The target is a LuxR C-terminal-related transcriptional regulator from Enterobacter.

Target sequence: MFLVITKDVFFLNALIHLLGKYEIIHITSVDQICNTRHKHAYVIVDSLNNNIFHTEIGKKIKTLAPAYAYVISPFAIKKCLGNTPTVFLDRDANIFEFIRTLERGYNFRNTAMLSFSHKQHQILTLIVQEVPGEDIAELLRISRKTFYSHKYNIMLLLKLRKMCDLVKLSIAQYLV

Starting minibinder: MLENEKDRYALAYAIVLLIKLRNKGASLEEALKELESAKEYFKKLYPDEDFDKPFEIAKELIKEYFSQ

Structure prediction before any mutation:
């Protein structure tokens, strides 16, 4: 059984055919997730224009503690689904590896993939949503000093001179 | 529903091709042409195999996408 979180209907329909021997449940709201029925499910998160990791759906998946999660993303997010074993895959670069991973249980490791902490991902998401830095610090219950430290480290990871240039990167669509 | 490994690989190849073509702004006519070329590529690799089903599924998926 797969719980699939995506806004891309073409990708959903492709998965239904590729995973045709499995039950596929398209998740669009938190009330569709049942802790007893879905305890042993696999989860597929298409993160393109669907940032769920800081929402009620993301919190519910953490509580569900599924067997594996597959996150379609060009970057990794540490502990984005708590302690759930999570594999990060780029959707248009390696769908063959995605299918092989599902069927053969390969341990996919992408050592070249950029990786963010859960906190860094929260901050990036709020920056793309144009939340002012003072409000971000308050929302996350951190000091302004701590916020600017995280911001500086994110800019180093992304090799940015200005944080406003984040929206020019192809990864920005995975932060909305 | 696809039941064998080669059909799943053929469909996965076709889906990756279609995602790349969609991202480049290809037309439906271009996508269908590229799918036919991909089917001929698979026939060359596996001449004793039939790939009609996975490539018909891929055609149906991309036609549905462009009809929206």
């Amino acid at each position: 059984m797969f719980l699939v979180i995506t806004k891309d209907v073409f990708f959903l329909n492709a998965l239904i055919h590729l995973l045709g021997k499995y039950e596929i449940i398209h998740i669009t709201s938190v009330d569709q997730i049942c802790n007893t029925r879905h305890k042993h499910a696999y989860v597929i998160v298409d993160s393109l224009n669907n940032n769920i990791f800081h929402t009620e759906i993301g919190k519910k998946i953490k509580t569900l503690a599924p067997a594996y999660a597959y996150v379609i993303s060009p970057f990794a997010i540490k502990k984005c689904l708590g302690n759930t074993p999570t594999v990060f895959l780029d959707r248009d670069a390696n769908i063959f590896e995605f299918i092989r991973t599902l069927e053969r249980g390969y341990n996919f490791r992408n050592t070249a993939m950029l990786s963010f902490s859960h906190k860094q991902h929260q901050i990036l998401t709020l920056i793309v949503q144009e939340v002012p830095g003072e409000d971000i610090a308050e929302l996350l219950r951190i000091s302004r000093k701590t916020f600017y430290s995280h911001k500086y480290n994110i800019m180093l990871l992304l090799k940015l001179r200005k944080m406003c240039d984040l929206v020019k990167l192809s990864i920005a669509q995975y932060l909305v | 529903m696809l039941e064998n490994e080669k059909d799943r690989y053929a469909l996965a190849y076709a889906i990756v091709l279609l995602i790349k073509l969609r991202n480049k702004g290809a037309s439906l006519e271009e996508a269908l042409k590229e799918l036919e070329s991909a089917k001929e590529y698979f026939k060359k690799l596996y001449p004793d195999e039939d790939f009609d089903k996975p490539f018909e599924i891929a055609k149906e998926l991309i036609k549905e996408y462009f009809s929206q």

All structures and binding outcomes described here are computed, not measured.

The first design makes the swap L61I in the binder's third helix, where the leucine rests against target residues F10, N13, A14 and H17. The binder carrying it is predicted to underperform the starting sequence, which remains the baseline. Isoleucine keeps the other contacts but loses A14, while the binder's neighboring I62 settles against target F10. Branching close to the backbone probably makes it a poorer match for this surface.

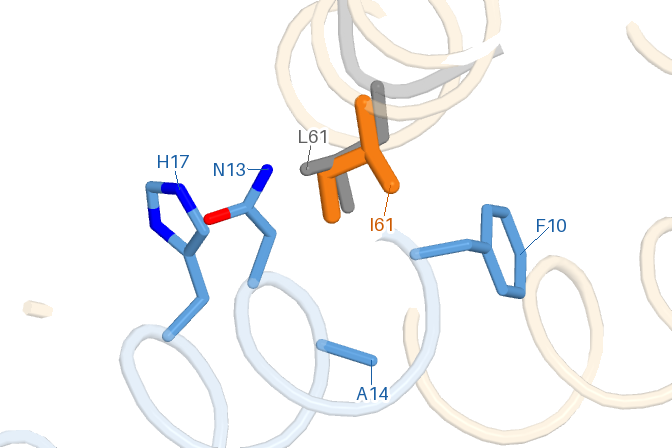
The L61I swap with target F10, N13, A14 and H17, showing the old side chain in gray, the new one in orange and the target's residues in blue. Dashes in these pictures mark polar contacts in a single prediction; some don't hold up in repeat predictions, and the text doesn't count them.

One position along, I62A shortens an isoleucine that only grazes target F10. This binder is expected to bind more weakly than the baseline. It cannot be placed on the target with confidence, and so faint an original contact does little to explain the loss. The isoleucine may help hold the binder's own helices together.

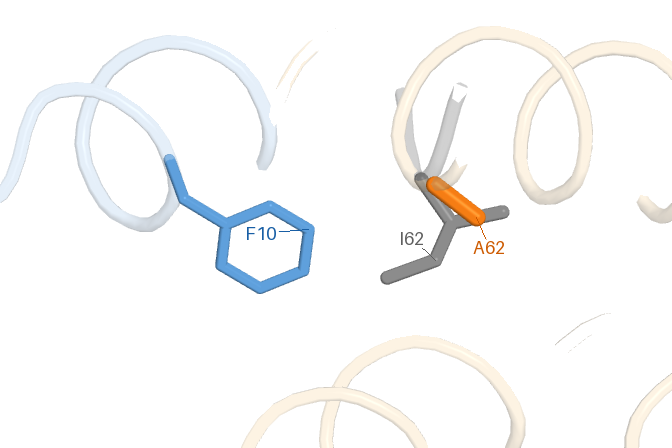
The I62A swap beside target F10.

In the first helix, R22N replaces an arginine that forms a salt bridge with target D8 and also lies near the positive charge of target R91. The variant's predicted binding falls far below the baseline's. No reliable bound structure emerges. Asparagine is short and neutral, so the likely cost is the salt bridge, which seems to be worth more than any relief from repulsion by R91.

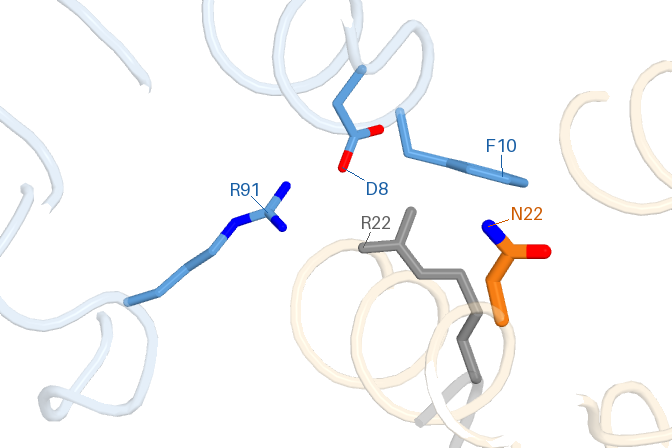
The R22N swap with target D8, F10 and R91.

L61K puts a lysine in place of the third-helix leucine that lies against target F10, N13, A14 and H17. The binder carrying this swap is predicted to underperform the baseline by a wide margin. Its position on the target is uncertain. A plausible cause is that a charged group must shed water to occupy this patch, which offers no acidic partner in return.

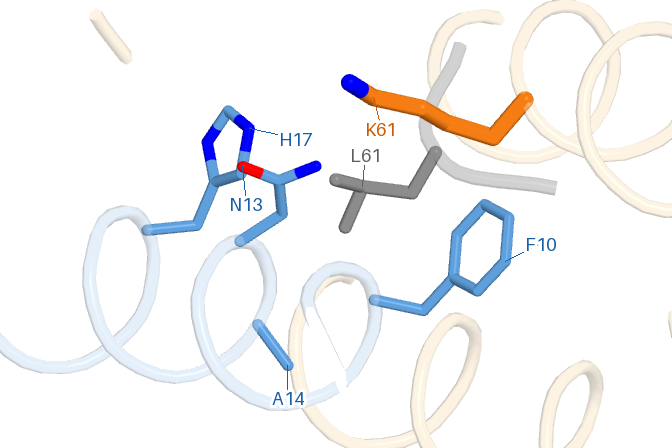
The L61K swap with target F10, N13, A14 and H17.

The swap L18I reshapes a leucine in the binder's first helix that leans on target F10. This design is computed to bind more weakly than the baseline. Its new contacts cannot be read with confidence. Because the two side chains are equal in size and similarly hydrophobic, shape is the probable cause: isoleucine holds more of its bulk near the backbone and may reach the ring less well.

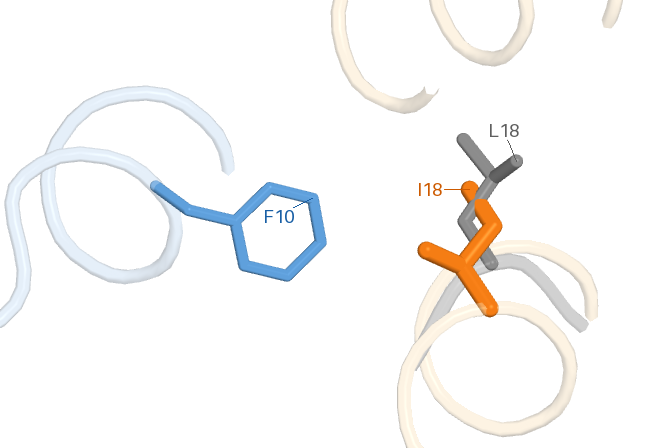
The binder's L18I swap beside target F10.

At the same binder position, L18F exchanges the leucine touching target F10 for an aromatic residue. The variant's predicted binding far outperforms the baseline, and it becomes the new baseline. The phenylalanine still meets F10, and binder V16 gains a contact with target D92. A broad ring probably covers the target's ring more fully than either leucine or isoleucine can, and it may also adjust how the helix is seated.

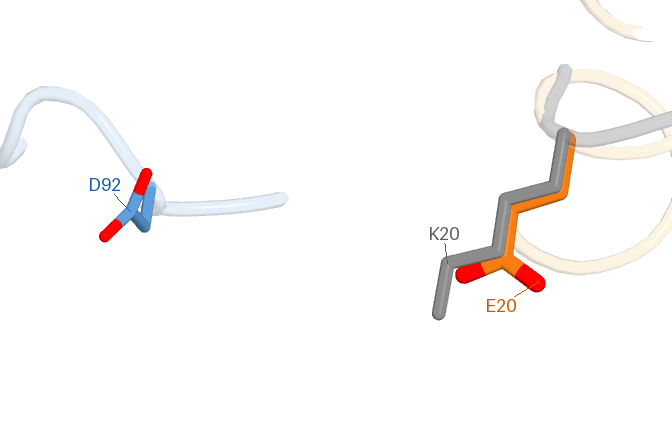
The binder's K20E swap beside target D92.



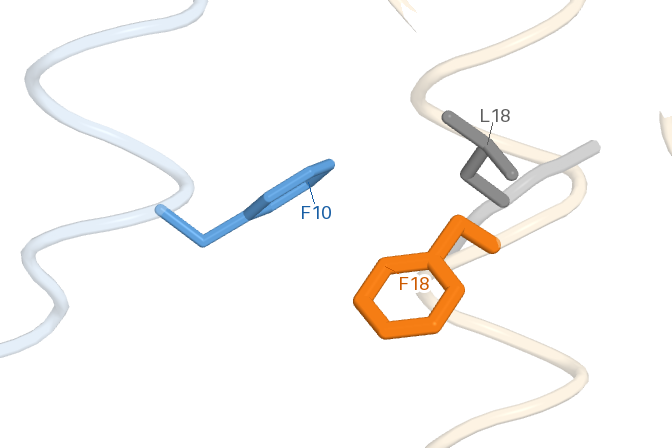
The binder's L18F swap beside target F10.

Just before L18F, and so measured in computation against the starting sequence, comes K20E, which reverses the charge of a first-helix lysine that brushes target D92. The binder carrying it is predicted to underperform that baseline and is set aside. The glutamate finds no lasting partner on the target, plausibly because the aspartate repels it.

With L18F carried forward, K20Q substitutes a neutral amide for the first-helix lysine, which now lies against target D92. This binder is expected to bind far more weakly than the baseline. Glutamine only skims D92. Elsewhere, binder Y9 gains target I99, binder A12 loses target F96, and binder R22 is no longer close to target R91. The result suggests that a positive charge beside the aspartate matters, and that polarity alone cannot replace it.

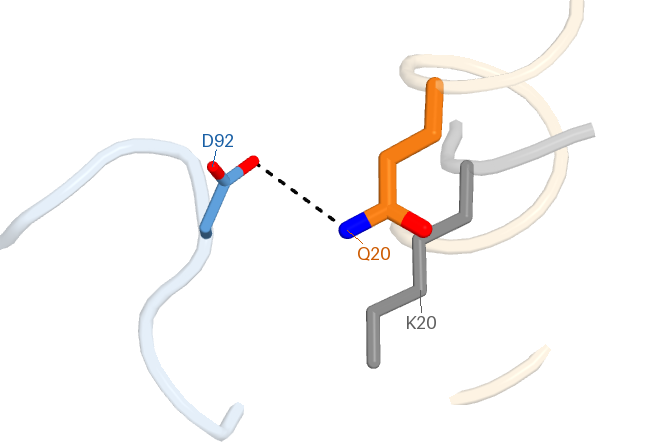
The K20Q swap beside target D92.

K20G removes altogether the side chain that rests on target D92. The variant's modelled binding falls far short of the baseline's. Glycine makes no persistent contact with the target, and binder V16 loses its hold on D92 as well. Beyond giving up the charge, the swap may loosen the first helix, since glycine is a poor helix former.

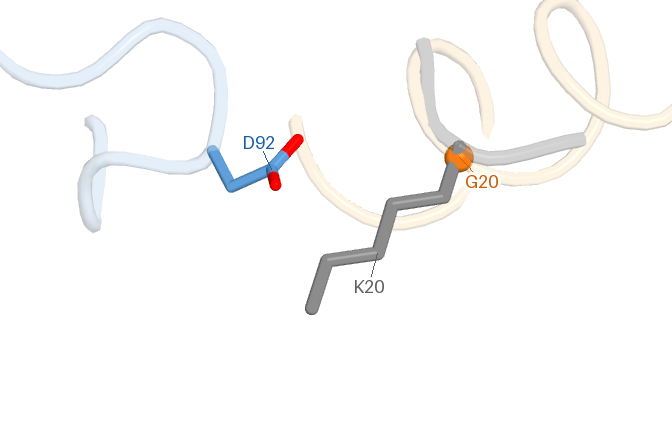
The K20G swap beside target D92.

A turn earlier in that helix, V16I adds a carbon to a valine that touches target D92 and I95. The binder carrying it is predicted to underperform the baseline severely. Isoleucine retains I95 but loses D92. Extra bulk on a side chain that still branches next to the backbone may be hard to accommodate, although the contacts alone hardly account for so large a drop.

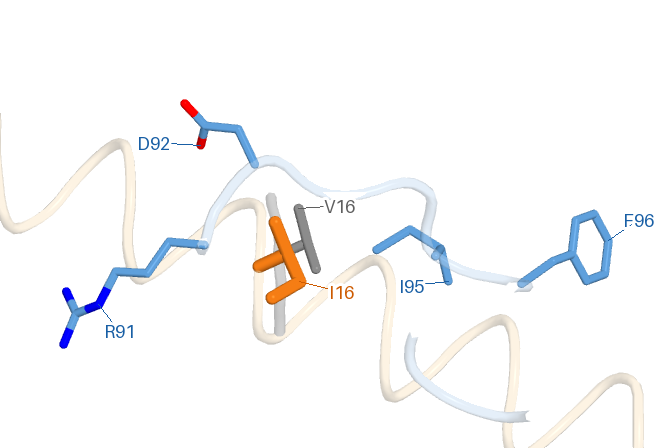
The V16I swap with target R91, D92, I95 and F96.

In the third helix, I57E places an acid where isoleucine lies against target H17. This design is computed to bind much more weakly than the baseline. It yields no trustworthy bound arrangement. Histidine is mostly uncharged near neutral pH, so glutamate probably sacrifices nonpolar packing without earning a salt bridge.

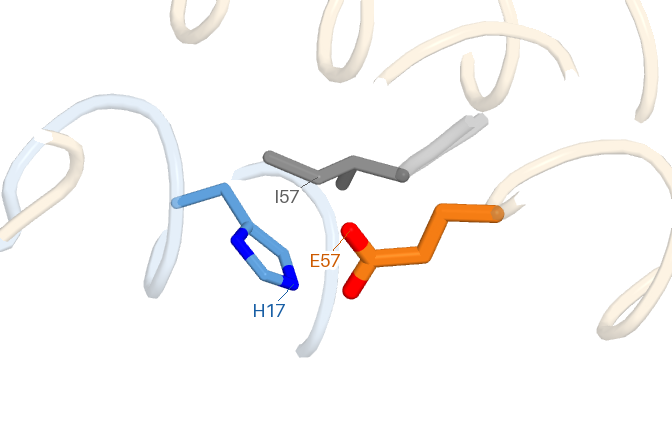
The I57E swap beside target H17.

L61I now appears in the L18F background, where the leucine again touches target F10, N13, A14 and H17. The variant's predicted binding trails the baseline by a large margin. This time isoleucine keeps A14 and loses H17. In both backgrounds it covers only part of the patch that leucine spans, which supports the inference that shape matters here.

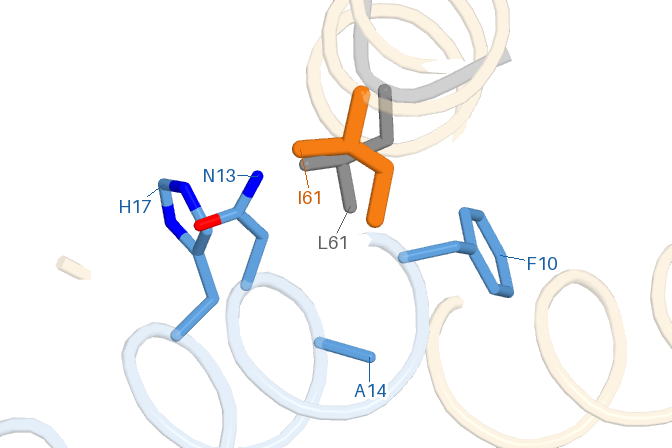
The L61I swap with target F10, N13, A14 and H17.

V16L lengthens the first-helix valine that contacts target D92 and I95, moving its branch point outward. The binder carrying it is predicted to outperform the baseline and takes its place. The binder shifts on the target, and the leucine leaves D92 to sit among target F11, A14, I95, F98 and I99. Binder Y9 gains target E103, binder Y13 gains target I95, and binder A12 moves from target F96 to target L18. Binder L11 gives up target L18, and the salt bridge from binder R8 to target E103 is lost. Leucine appears to reach a hydrophobic pocket that valine and isoleucine cannot fill, repaying those losses.

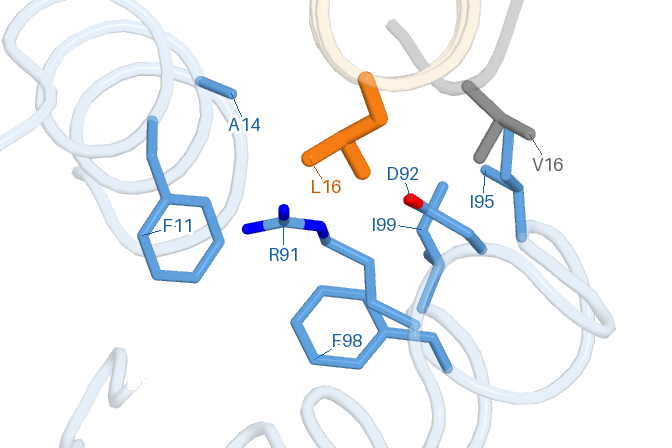
The V16L swap with target F11, A14, R91, D92, I95, F98 and I99.

On a baseline holding both V16L and L18F, Y13I replaces a first-helix tyrosine that lies across target I95, F96 and I99. This binder is expected to bind more weakly than the baseline. Isoleucine keeps F96 and I99 but no longer reaches I95. Binder Y9, L17 and F42 also lose their respective contacts with target E103, I95 and F96. The broad tyrosine ring probably both covers this ridge and supports the packing around it.

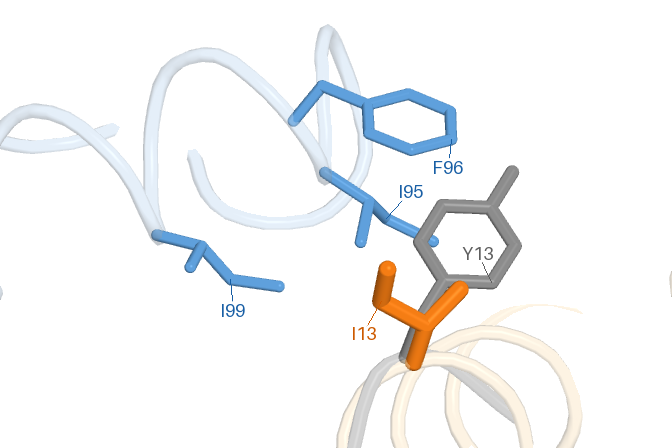
The Y13I swap with target I95, F96 and I99.

K20Q is next applied to this same baseline, where the lysine rests against target D92 and donates a hydrogen bond to its backbone. The variant's predicted binding underperforms the baseline. Glutamine hydrogen-bonds to the backbone of target R91 and A93 and touches target D92 and I95. However, binder R22 comes near the like charge of R91, and binder Y9 loses target E103. As with the other swaps at position 20, the loss of positive charge near D92 is a likely cost, and the new hydrogen bonds seem not to cover it.

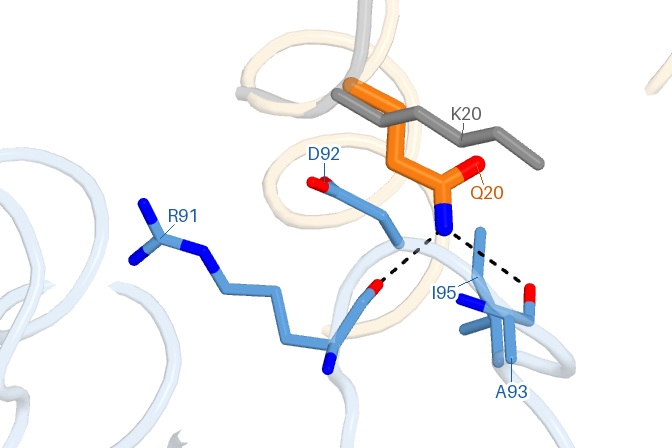
The K20Q swap with target R91, D92, A93 and I95.

A12R introduces a long, charged side chain where a first-helix alanine sits against target L18. The binder carrying it is predicted to underperform the baseline greatly. Arginine touches target L18, F96 and I99 and forms a salt bridge with target E103, but the binder changes position. Binder L11 moves from target H17 to target L18, and binder I57 and L61 regain target H17 and F10, respectively. Meanwhile binder Y9 loses E103, and binder Y13 loses target I95. The arginine's bulk probably displaces the helix from a better seat, at a price the new contacts cannot meet.

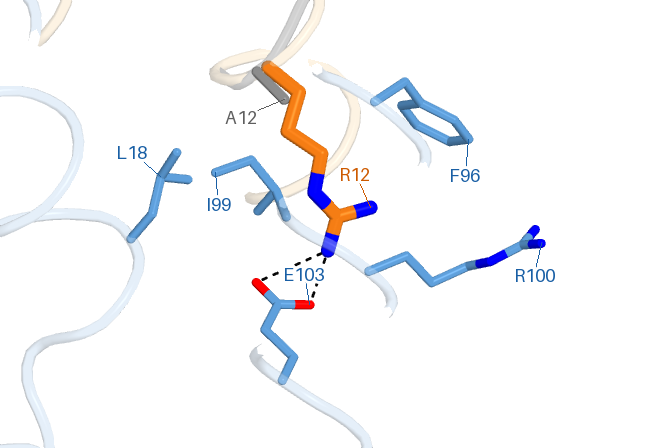
The A12R swap, with the old binder laid onto the new pose, beside target L18, F96, I99, R100 and E103.

The best design overall carries V16L and L18F. It is predicted to bind far better than the starting minibinder, and its interface is modelled with confidence.

Final sequence: MLENEKDRYALAYAILLFIKLRNKGASLEEALKELESAKEYFKKLYPDEDFDKPFEIAKELIKEYFSQ

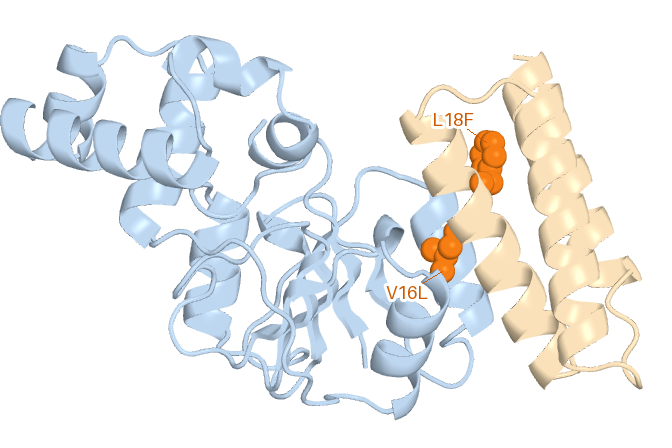
The whole final complex, with the target in pale blue, the binder in pale orange and the side chains that differ from the start as orange spheres.

The predictions favor a binder whose first helix presents well-shaped hydrophobic side chains to the target's helices. Binder position 16 does best with leucine, which reaches the pocket of target F11, A14, I95, F98 and I99. Position 18 does best with phenylalanine against target F10, a ring also contacted by binder I15, I19 and Y65. Tyrosine at position 13 spans target I95, F96 and I99, with binder Y9, Y41 and F42 adding aromatic packing around F96, and a small alanine suits position 12. Beside this core, the predictions favor positive charge: binder K20 next to target D92, and binder R22 paired with target D8.

They disfavor isoleucine at binder positions 13, 16, 18 and 61, arginine at 12, and any of the tested losses of positive charge at 20 or 22. In the third helix, they disfavor glutamate at 57, lysine at 61 and alanine at 62, though that helix was probed only before V16L shifted the binder. On this target, a side chain's shape and its effect on the seating of the helix appear to matter more than simply adding contacts.